# Designing a minibinder against a MaoC family protein

## The target and its site

The target was a MaoC family protein, or possibly one domain of it. Its binding site consisted mostly of loops, with a few helical residues alongside, and the binder was a helical protein of 93 residues.

Target sequence: MENLYFEDFEVGMEFETAGRTVTEADIVNFAAISGDWNPIHTDKEFAKNTVFGERIAHGLLTLAIASGLITRMRLVEKTIVAYYGIEKLRFTKPVFIGDTIKATLKVVDREEREKYGIVTFEVSVIKQTGDVVLTYISKSAIKKKGE

Starting binder: MPNLPAPEAYDRLVNRGAEYNMDQKLDLLEMLLDNATEPFTDEQNQAIASFLDRAEAALAEAMEQFGHIPGEYIERLMDQNEALKRQFEARLQ

Co-folded model of the target and the binder:
């Protein structure tokens, strides 16, 4: 599939990723990488006795999975110049082991620059129940055609 | 969760509460209060008041322990519990 250039994006365009089930192994691996072994993520008996009722994924693990899902759409694999950042990151509901998540993206702004363009996406991560669990604004620098 | 008749919401909340997390329990109470067409019995009023008090305490503890992760979620549950308490108390008058 051909990669998209800056000019190919228009405000209002929408994309949706494949789904991905969050597993216990994902949580353990993320705890190991991050050093975040908080018992709310890793101790089943502790988590059972909290308001959550079971272990929850790290918020940043959910973001990492969403980033991977977006990358696998291969929209800009060869045209990305830089990822400028994430704004307004909010963790809105817990993600449990066994939940399946996907990301939706909406182009909300675009700004031409001399050597590239900046595309701004509104990203929502949703689980199988329809609940939004994570939202953020993503800004990416993307090659222009002929550059 | 599907919208439930008041007797079923009550049964799940009071008798089967261990099957649900706090978010689900607050939704059950909301359904109960929204859908009930008859005054609650004294036993039912005491059970609901007891749940609201325990929920308030549990959410305050969770906010202290986990408020920085995901703090907005717990805060919303606390707001929901307070609103339900006001709704319940209004029915008692």
């Amino acid at each position: 599939m051909e990669n998209l250039y800056f000019e190919d994006f228009e405000v209002g365009m929408e994309f949706e990723t494949a789904g991905r089930t969050v597993t216990e192994a994902d949580i353990v691996n993320f705890a190991a990488i991050s050093g975040d072994w908080n018992p709310i993520h890793t101790d089943k008996e502790f988590a059972k006795n909290t308001v959550f009722g079971e272990r929850i994924a790290h918020g940043l693990l959910t973001l990492a999975i969403a980033s991977g899902l977006i990358t696998r759409m291969r929209l800009v694999e060869k045209t990305i110049v830089a990822y400028y950042g994430i704004e307004k990151l909010r963790f809105t509901k817990p993600v449990f082991i066994g939940d399946t998540i996907k990301a939706t993206l909406k182009v909300v702004d675009r700004e031409e620059r001399e050597k590239y363009g900046i595309v701004t996406f509104e990203v929502s991560v949703i689980k199988q129940t329809g609940d939004v669990v994570l939202t953020y604004i993503s800004k990416s620098a993307i090659k222009k055609k002929g550059e | 969760m599907p919208n439930l008749p008041a007797p079923e919401a009550y049964d799940r909340l009071v008798n089967r509460g261990a099957e649900y997390n706090m978010d689900q329990k607050l939704d059950l109470l909301e359904m109960l209060l929204d859908n009930a067409t008859e005054p609650f019995t004294d036993e039912q009023n005491q059970a609901i008041a007891s749940f609201l008090d325990r929920a308030e305490a549990a959410l305050a503890e969770a906010m202290e322990q986990f408020g920085h992760i995901p703090g907005e979620y717990i805060e919303r549950l606390m707001d929901q519990n307070e609103a339900l308490k006001r709704q319940f108390e209004a029915r008692l008058q």

All structures and effects on binding came from computation, not from experiment. Each step made two substitutions in the reference, the best binder so far, and both were discarded unless the variant was predicted to improve on it.

## The hydrophobic patch and its rim

Step 1 was F66R/E72D. Binder Phe66, in helix 3, had rested against target Ile40, Phe46, Thr50 and Phe52, while Glu72, in helix 4, formed a salt bridge with target Arg90. The variant was a weaker predicted binder than the reference and could not be placed reliably. Arginine probably suited the nonpolar patch poorly, and the shorter aspartate may have struggled to reach Arg90.

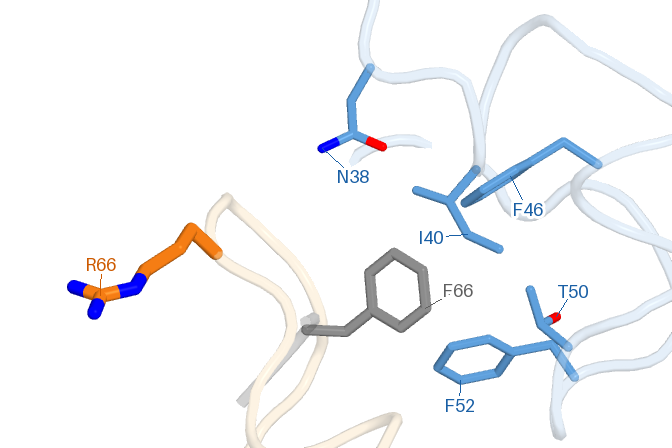
F66R laid onto the earlier pose near target Ile40, Phe46, Thr50 and Phe52, with the old side chain gray, the new one orange and target residues blue. Only one of the repeated predictions is pictured each time, with dashes for its possible hydrogen bonds; the text counts only contacts that most of the models share.

In step 2, N21Y/A62K changed a loop asparagine hydrogen-bonded to the backbone of target Phe52 and a helix 3 alanine lying against target Val51. The pair disfavored modelled binding, and the pose was uncertain. Tyrosine may not have reproduced the hydrogen bond, and lysine brought bulk and charge to a small hydrophobic contact.

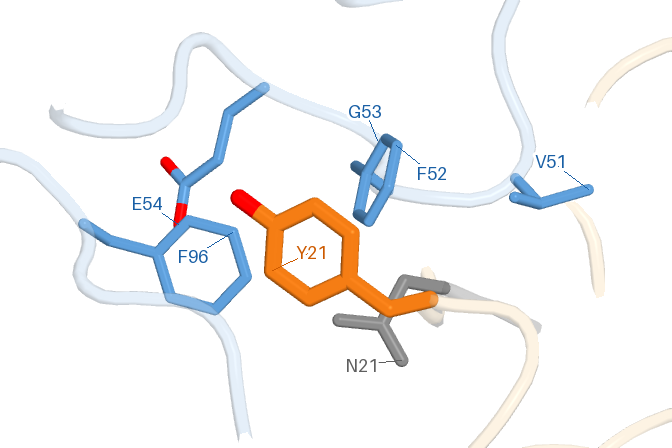
N21Y laid onto the earlier pose, near target Val51, Phe52 and Gly53.

## The edge around target Lys93

Step 3 introduced D23E/Q65E. Binder Asp23, in helix 2, had no lasting contact with the target, and Gln65, in helix 3, only grazed target Phe46. The predicted call was better, and this variant became the reference. Glu23 formed a salt bridge with target Lys93, while Glu65 still only grazed Phe46. Glutamate's extra methylene plausibly eased the reach to the lysine, though neither substitution was tested alone.

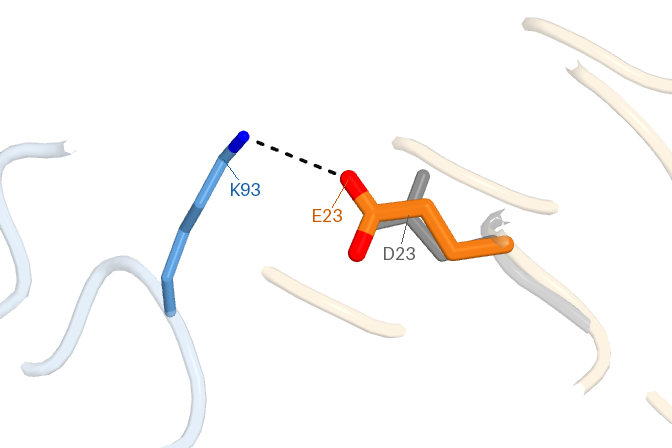
D23E beside target Lys93.

Step 4, E23K/R76E, reversed two charges near target Lys93: its partner Glu23, and helix 4's Arg76, which had placed a like charge close to it. This variant was expected to bind more weakly than the reference. No dependable pose emerged. Lys23 would have turned attraction into repulsion, and Glu76 apparently did not compensate.

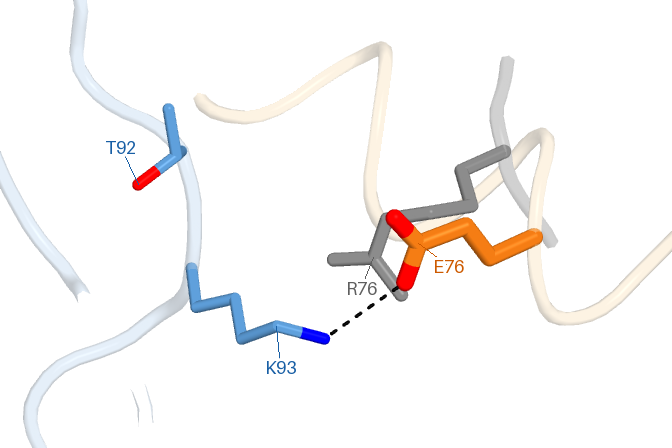
R76E near target Thr92 and Lys93.

Step 5 applied E65Q/Y73Q. Binder Glu65 had brushed target Phe46, and Tyr73, in helix 4, had lain across target Phe52, Lys93 and Pro94. The substitutions disfavored predicted binding and left the placement unresolved. Since Gln65 had been present at the start, the loss of tyrosine's broad ring was the likelier cause.

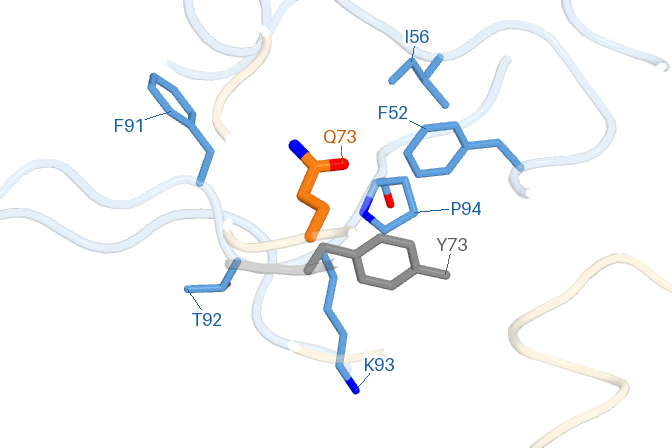
Y73Q near target Phe52, Lys93 and Pro94.

## From target Val51 to Arg90

Step 6 was F66L/R76K, altering the binder ring on the hydrophobic patch and the arginine near target Lys93. The computed call was much worse, with no trustworthy pose. Both substitutions kept the general chemistry, so shape may have mattered: leucine lacks the flat face with which Phe66 had spanned the patch.

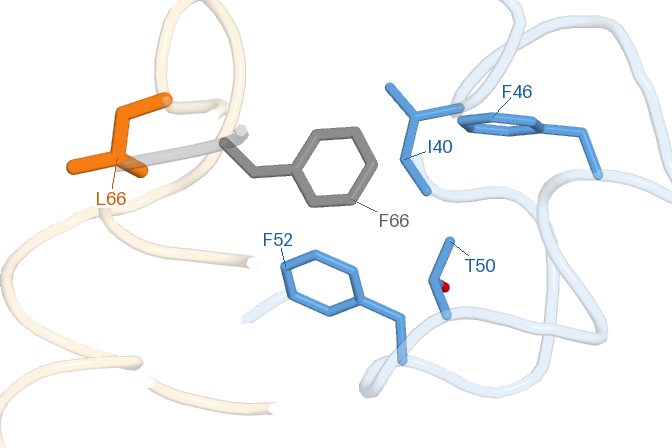
F66L with target Ile40, Phe46, Thr50 and Phe52.

In step 7, M22V/E72F replaced Arg90's salt-bridge partner and binder Met22, in helix 2, which had touched target Val51 and shared a backbone-to-backbone hydrogen bond with it. The variant was a far weaker predicted binder, and its position was uncertain. Phenylalanine could not pair with the arginine's charge, and the β-branched valine may have disturbed the backbone contact.

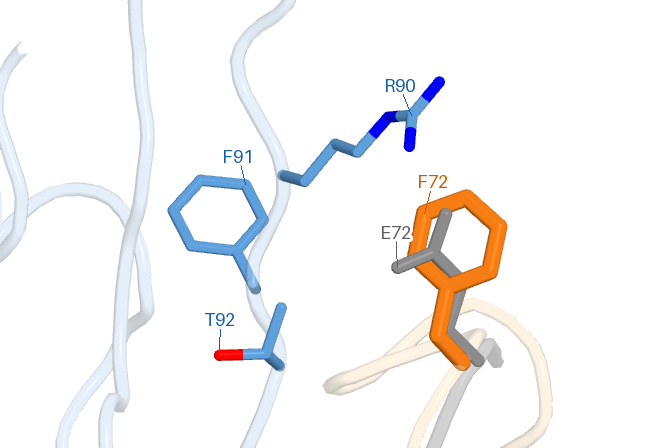
E72F near target Arg90, Phe91 and Thr92.

Step 8 made L59E/E72N. Binder Leu59, in helix 3, had only skimmed target Val51, and Glu72 had paired with target Arg90. Together these strongly disfavored modelled binding, and no clear binding mode was found. Asparagine gave up the complementary charge, while Glu59 may have unsettled the binder's own hydrophobic packing.

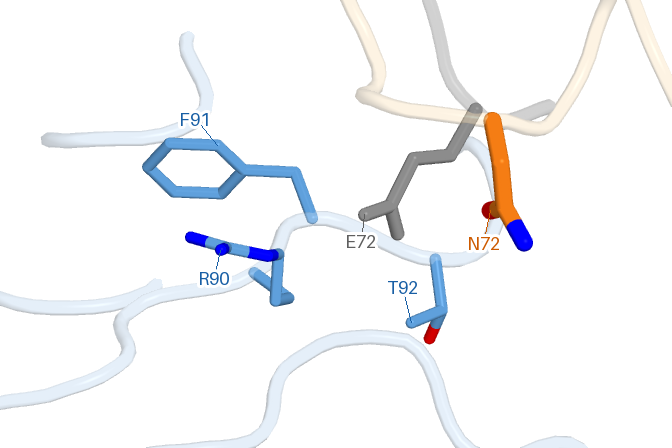
E72N near target Arg90, Phe91 and Thr92.

Step 9 was N21T/E72D. In this reference, binder Asn21 both hydrogen-bonded to target Phe52 and leaned against it, and Glu72 still met Arg90. The predicted call was far worse, without a reliable pose. Both replacements were polar but shorter in reach, suggesting that these contacts depended on geometry as well as chemistry.

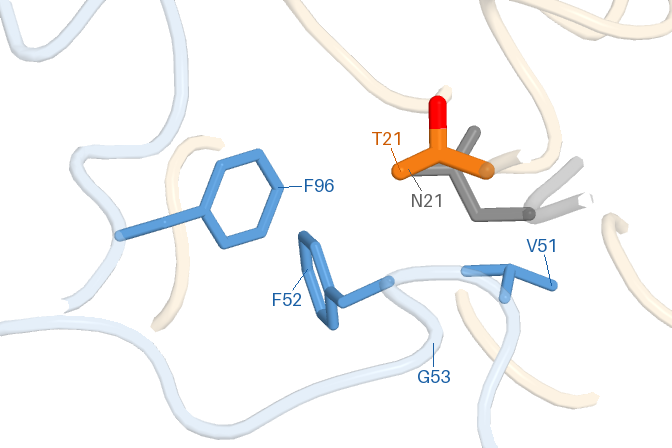
N21T near target Val51, Phe52, Gly53 and Phe96.

## Around target Phe52 and Pro94

Step 10 introduced E30Q/P70Q. Binder Glu30, in helix 2, had no persistent target contact, and the loop residue Pro70 had sat against target Phe52. The variant was a much stronger predicted binder and became the reference. Gln70 kept the Phe52 contact and added target Pro94, while Gln30 still made no regular contact. A flexible, uncharged side chain spanning both rings was a plausible explanation, although removing the charge at position 30 may also have helped.

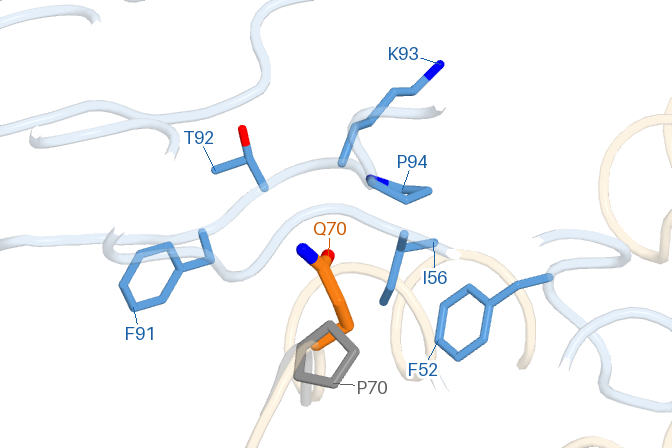
P70Q near target Phe52 and Pro94.

In step 11, A62G/I74T trimmed two nonpolar contacts: binder Ala62 against target Val51, and Ile74, in helix 4, against target Phe52. This strongly disfavored computed binding. Gly62 no longer held any contact, and Thr74 only brushed Phe52. The lost hydrophobic packing probably explained the drop, perhaps compounded by glycine loosening helix 3.

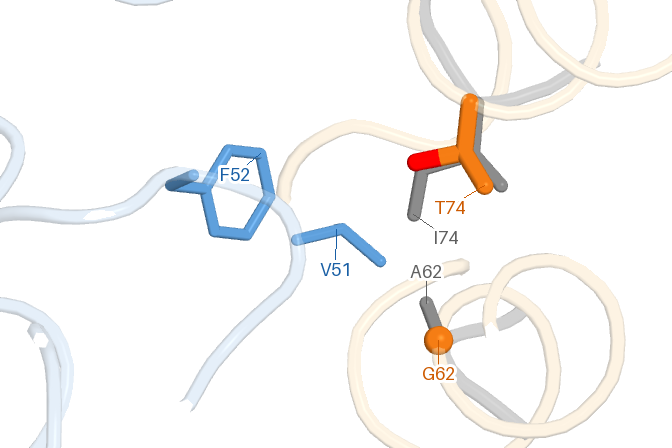
I74T and A62G with target Val51 and Phe52.

Step 12 was Q70Y/A90E. Binder Gln70 had spanned target Phe52 and Pro94, whereas binder Ala90, in helix 4, had no settled contact. The predicted call was worse. Tyr70 additionally reached target Ile56, Phe91 and Lys93, and binder Ile69 met Phe91, but Ile74 lost Phe52. Glu90 gained nothing. The large ring may have shifted the binder, trading a valuable contact for less useful ones.

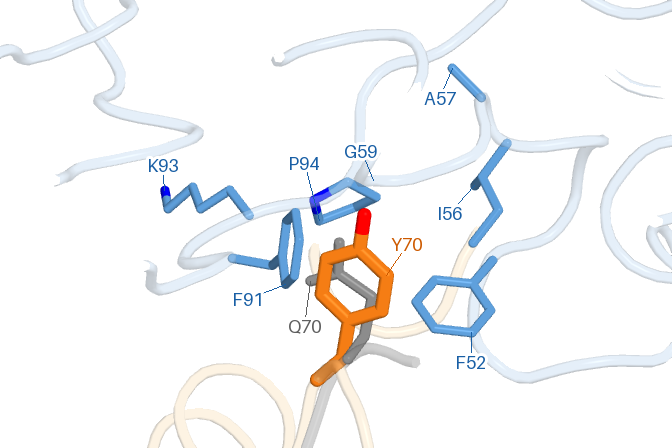
Q70Y among target Phe52, Ile56, Phe91, Lys93 and Pro94.

Step 13, F66K/Y73H, changed the binder aromatics that covered the hydrophobic patch and target Phe52, Lys93 and Pro94, respectively. The variant was expected to bind far more weakly than the reference. Lys66 kept no stable contact, and His73 retained Lys93 and Pro94 but lost Phe52. A charged chain and a smaller, more polar ring apparently left much of the nonpolar surface uncovered.

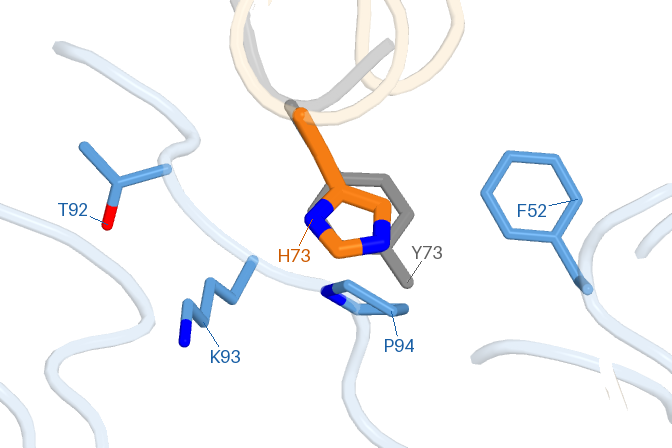
Y73H near target Phe52, Lys93 and Pro94.

Step 14 applied E23D/A62V to the binder's partners for target Lys93 and Val51. The pair heavily disfavored predicted binding. Yet Asp23 kept the salt bridge and Val62 still touched Val51; only the contact of binder Phe66 with target Thr50 disappeared. Valine may have nudged helix 3 outward, but the contacts did not fully explain so large a drop.

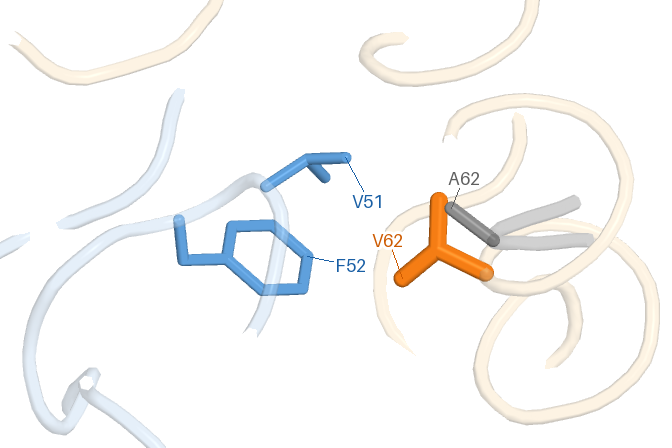
A62V beside target Val51 and Phe52.

## The binder's loops and flanking helices

Step 15 was N21S/I74W, at two binder residues that had touched target Phe52, with Asn21 also bonding to its backbone. The computed call was much worse, and the binder could not be positioned with confidence. Serine was possibly too short for the hydrogen bond, and tryptophan too large for isoleucine's place.

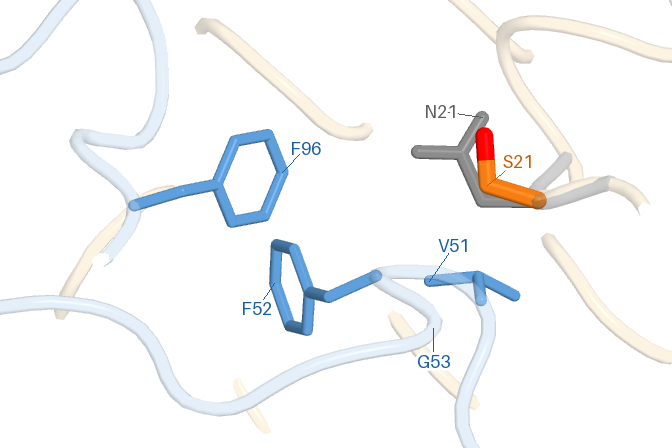
N21S laid onto the earlier pose, near target Val51, Phe52 and Gly53.

In step 16, L59F/Q70K replaced the leucine that skimmed target Val51 and the glutamine on target Phe52 and Pro94. The variant was a far weaker predicted binder than the reference. Phe59 now pressed against Val51 and Lys70 added target Ile56, but binder Asn21 and Ile74 both lost their packing against Phe52. The larger side chains seemed to gain contacts at the expense of the existing fit.

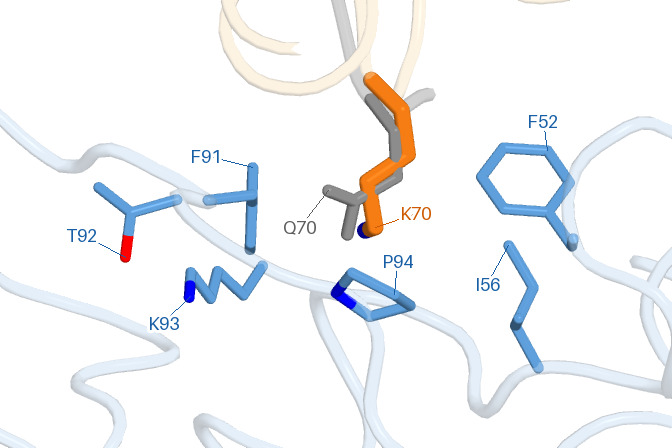
Q70K near target Phe52, Ile56 and Pro94.

Step 17 made Q70F/R76E. Binder Gln70 had touched target Phe52 and Pro94, and in this reference Arg76 hydrogen-bonded to the backbone of target Thr92. The substitutions strongly disfavored modelled binding. Phe70 added target Ile56, Phe91 and Lys93, but Ile74 again lost Phe52. Glu76 gave up the hydrogen bond and only grazed Lys93. Crowding at position 70 and the missing hydrogen-bond donor could both have contributed.

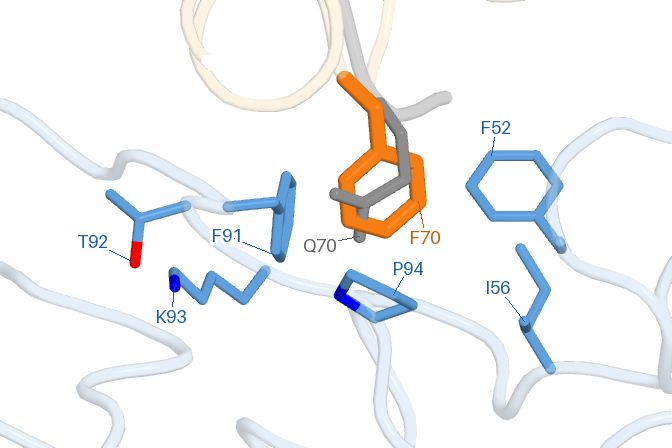
Q70F among target Phe52, Ile56, Phe91, Lys93 and Pro94.

Step 18 was E65I/Y73L. Binder Glu65 had lightly touched target Phe46, and Tyr73 had covered target Phe52, Lys93 and Pro94. The predicted call was far worse, with no secure pose. As with glutamine and histidine, leucine probably could not match tyrosine's coverage, though Ile65 may have shared responsibility.

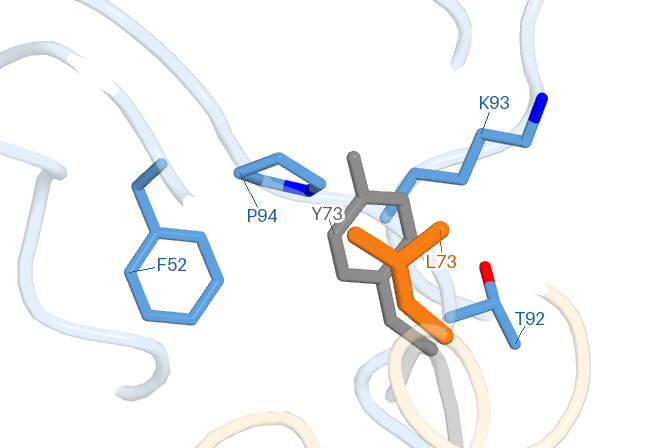
Y73L near target Phe52, Lys93 and Pro94.

## What this target wanted

The best design was the reference from step 10, carrying D23E/E30Q/Q65E/P70Q. It had a confidently modelled interface and was predicted to bind far better than the starting binder.

Final binder: MPNLPAPEAYDRLVNRGAEYNMEQKLDLLQMLLDNATEPFTDEQNQAIASFLDRAEAALAEAMEEFGHIQGEYIERLMDQNEALKRQFEARLQ

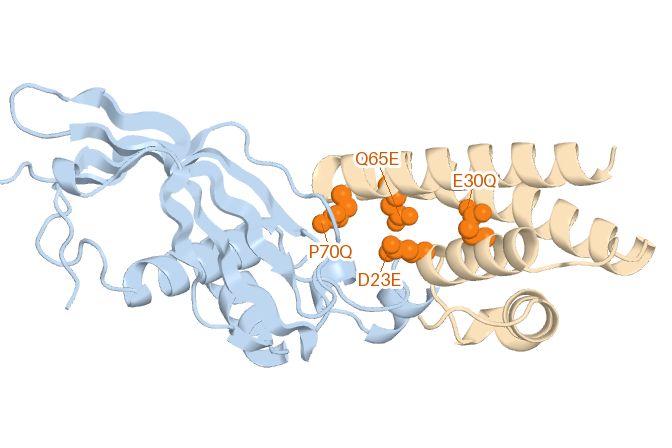
The final complex, with the target pale blue, the binder pale orange and side chains that differ from the start as orange spheres.

Because substitutions always came in pairs, each preference remained an inference. The predictions favored close nonpolar packing around target Val51 and Phe52. On the binder, that meant large aromatics at Phe66 and Tyr73, an aliphatic Ile74, a small Ala62, and a neutral, medium-sized Gln70 reaching target Pro94.

Around that center, they favored polar groups of suitable reach: binder Glu23 for target Lys93, Glu72 for Arg90, and Arg76 for the Thr92 backbone. Binder Asn21 and the Met22 backbone supplied hydrogen bonds to the target backbone at Phe52 and Val51.

The predictions argued against charge or smaller side chains at binder positions 66 and 73, shortening or neutralizing Glu72, and resizing Ala62 or Ile74. They also disfavored tyrosine, phenylalanine or lysine at position 70, where extra contacts always came with the loss of Ile74's packing against target Phe52.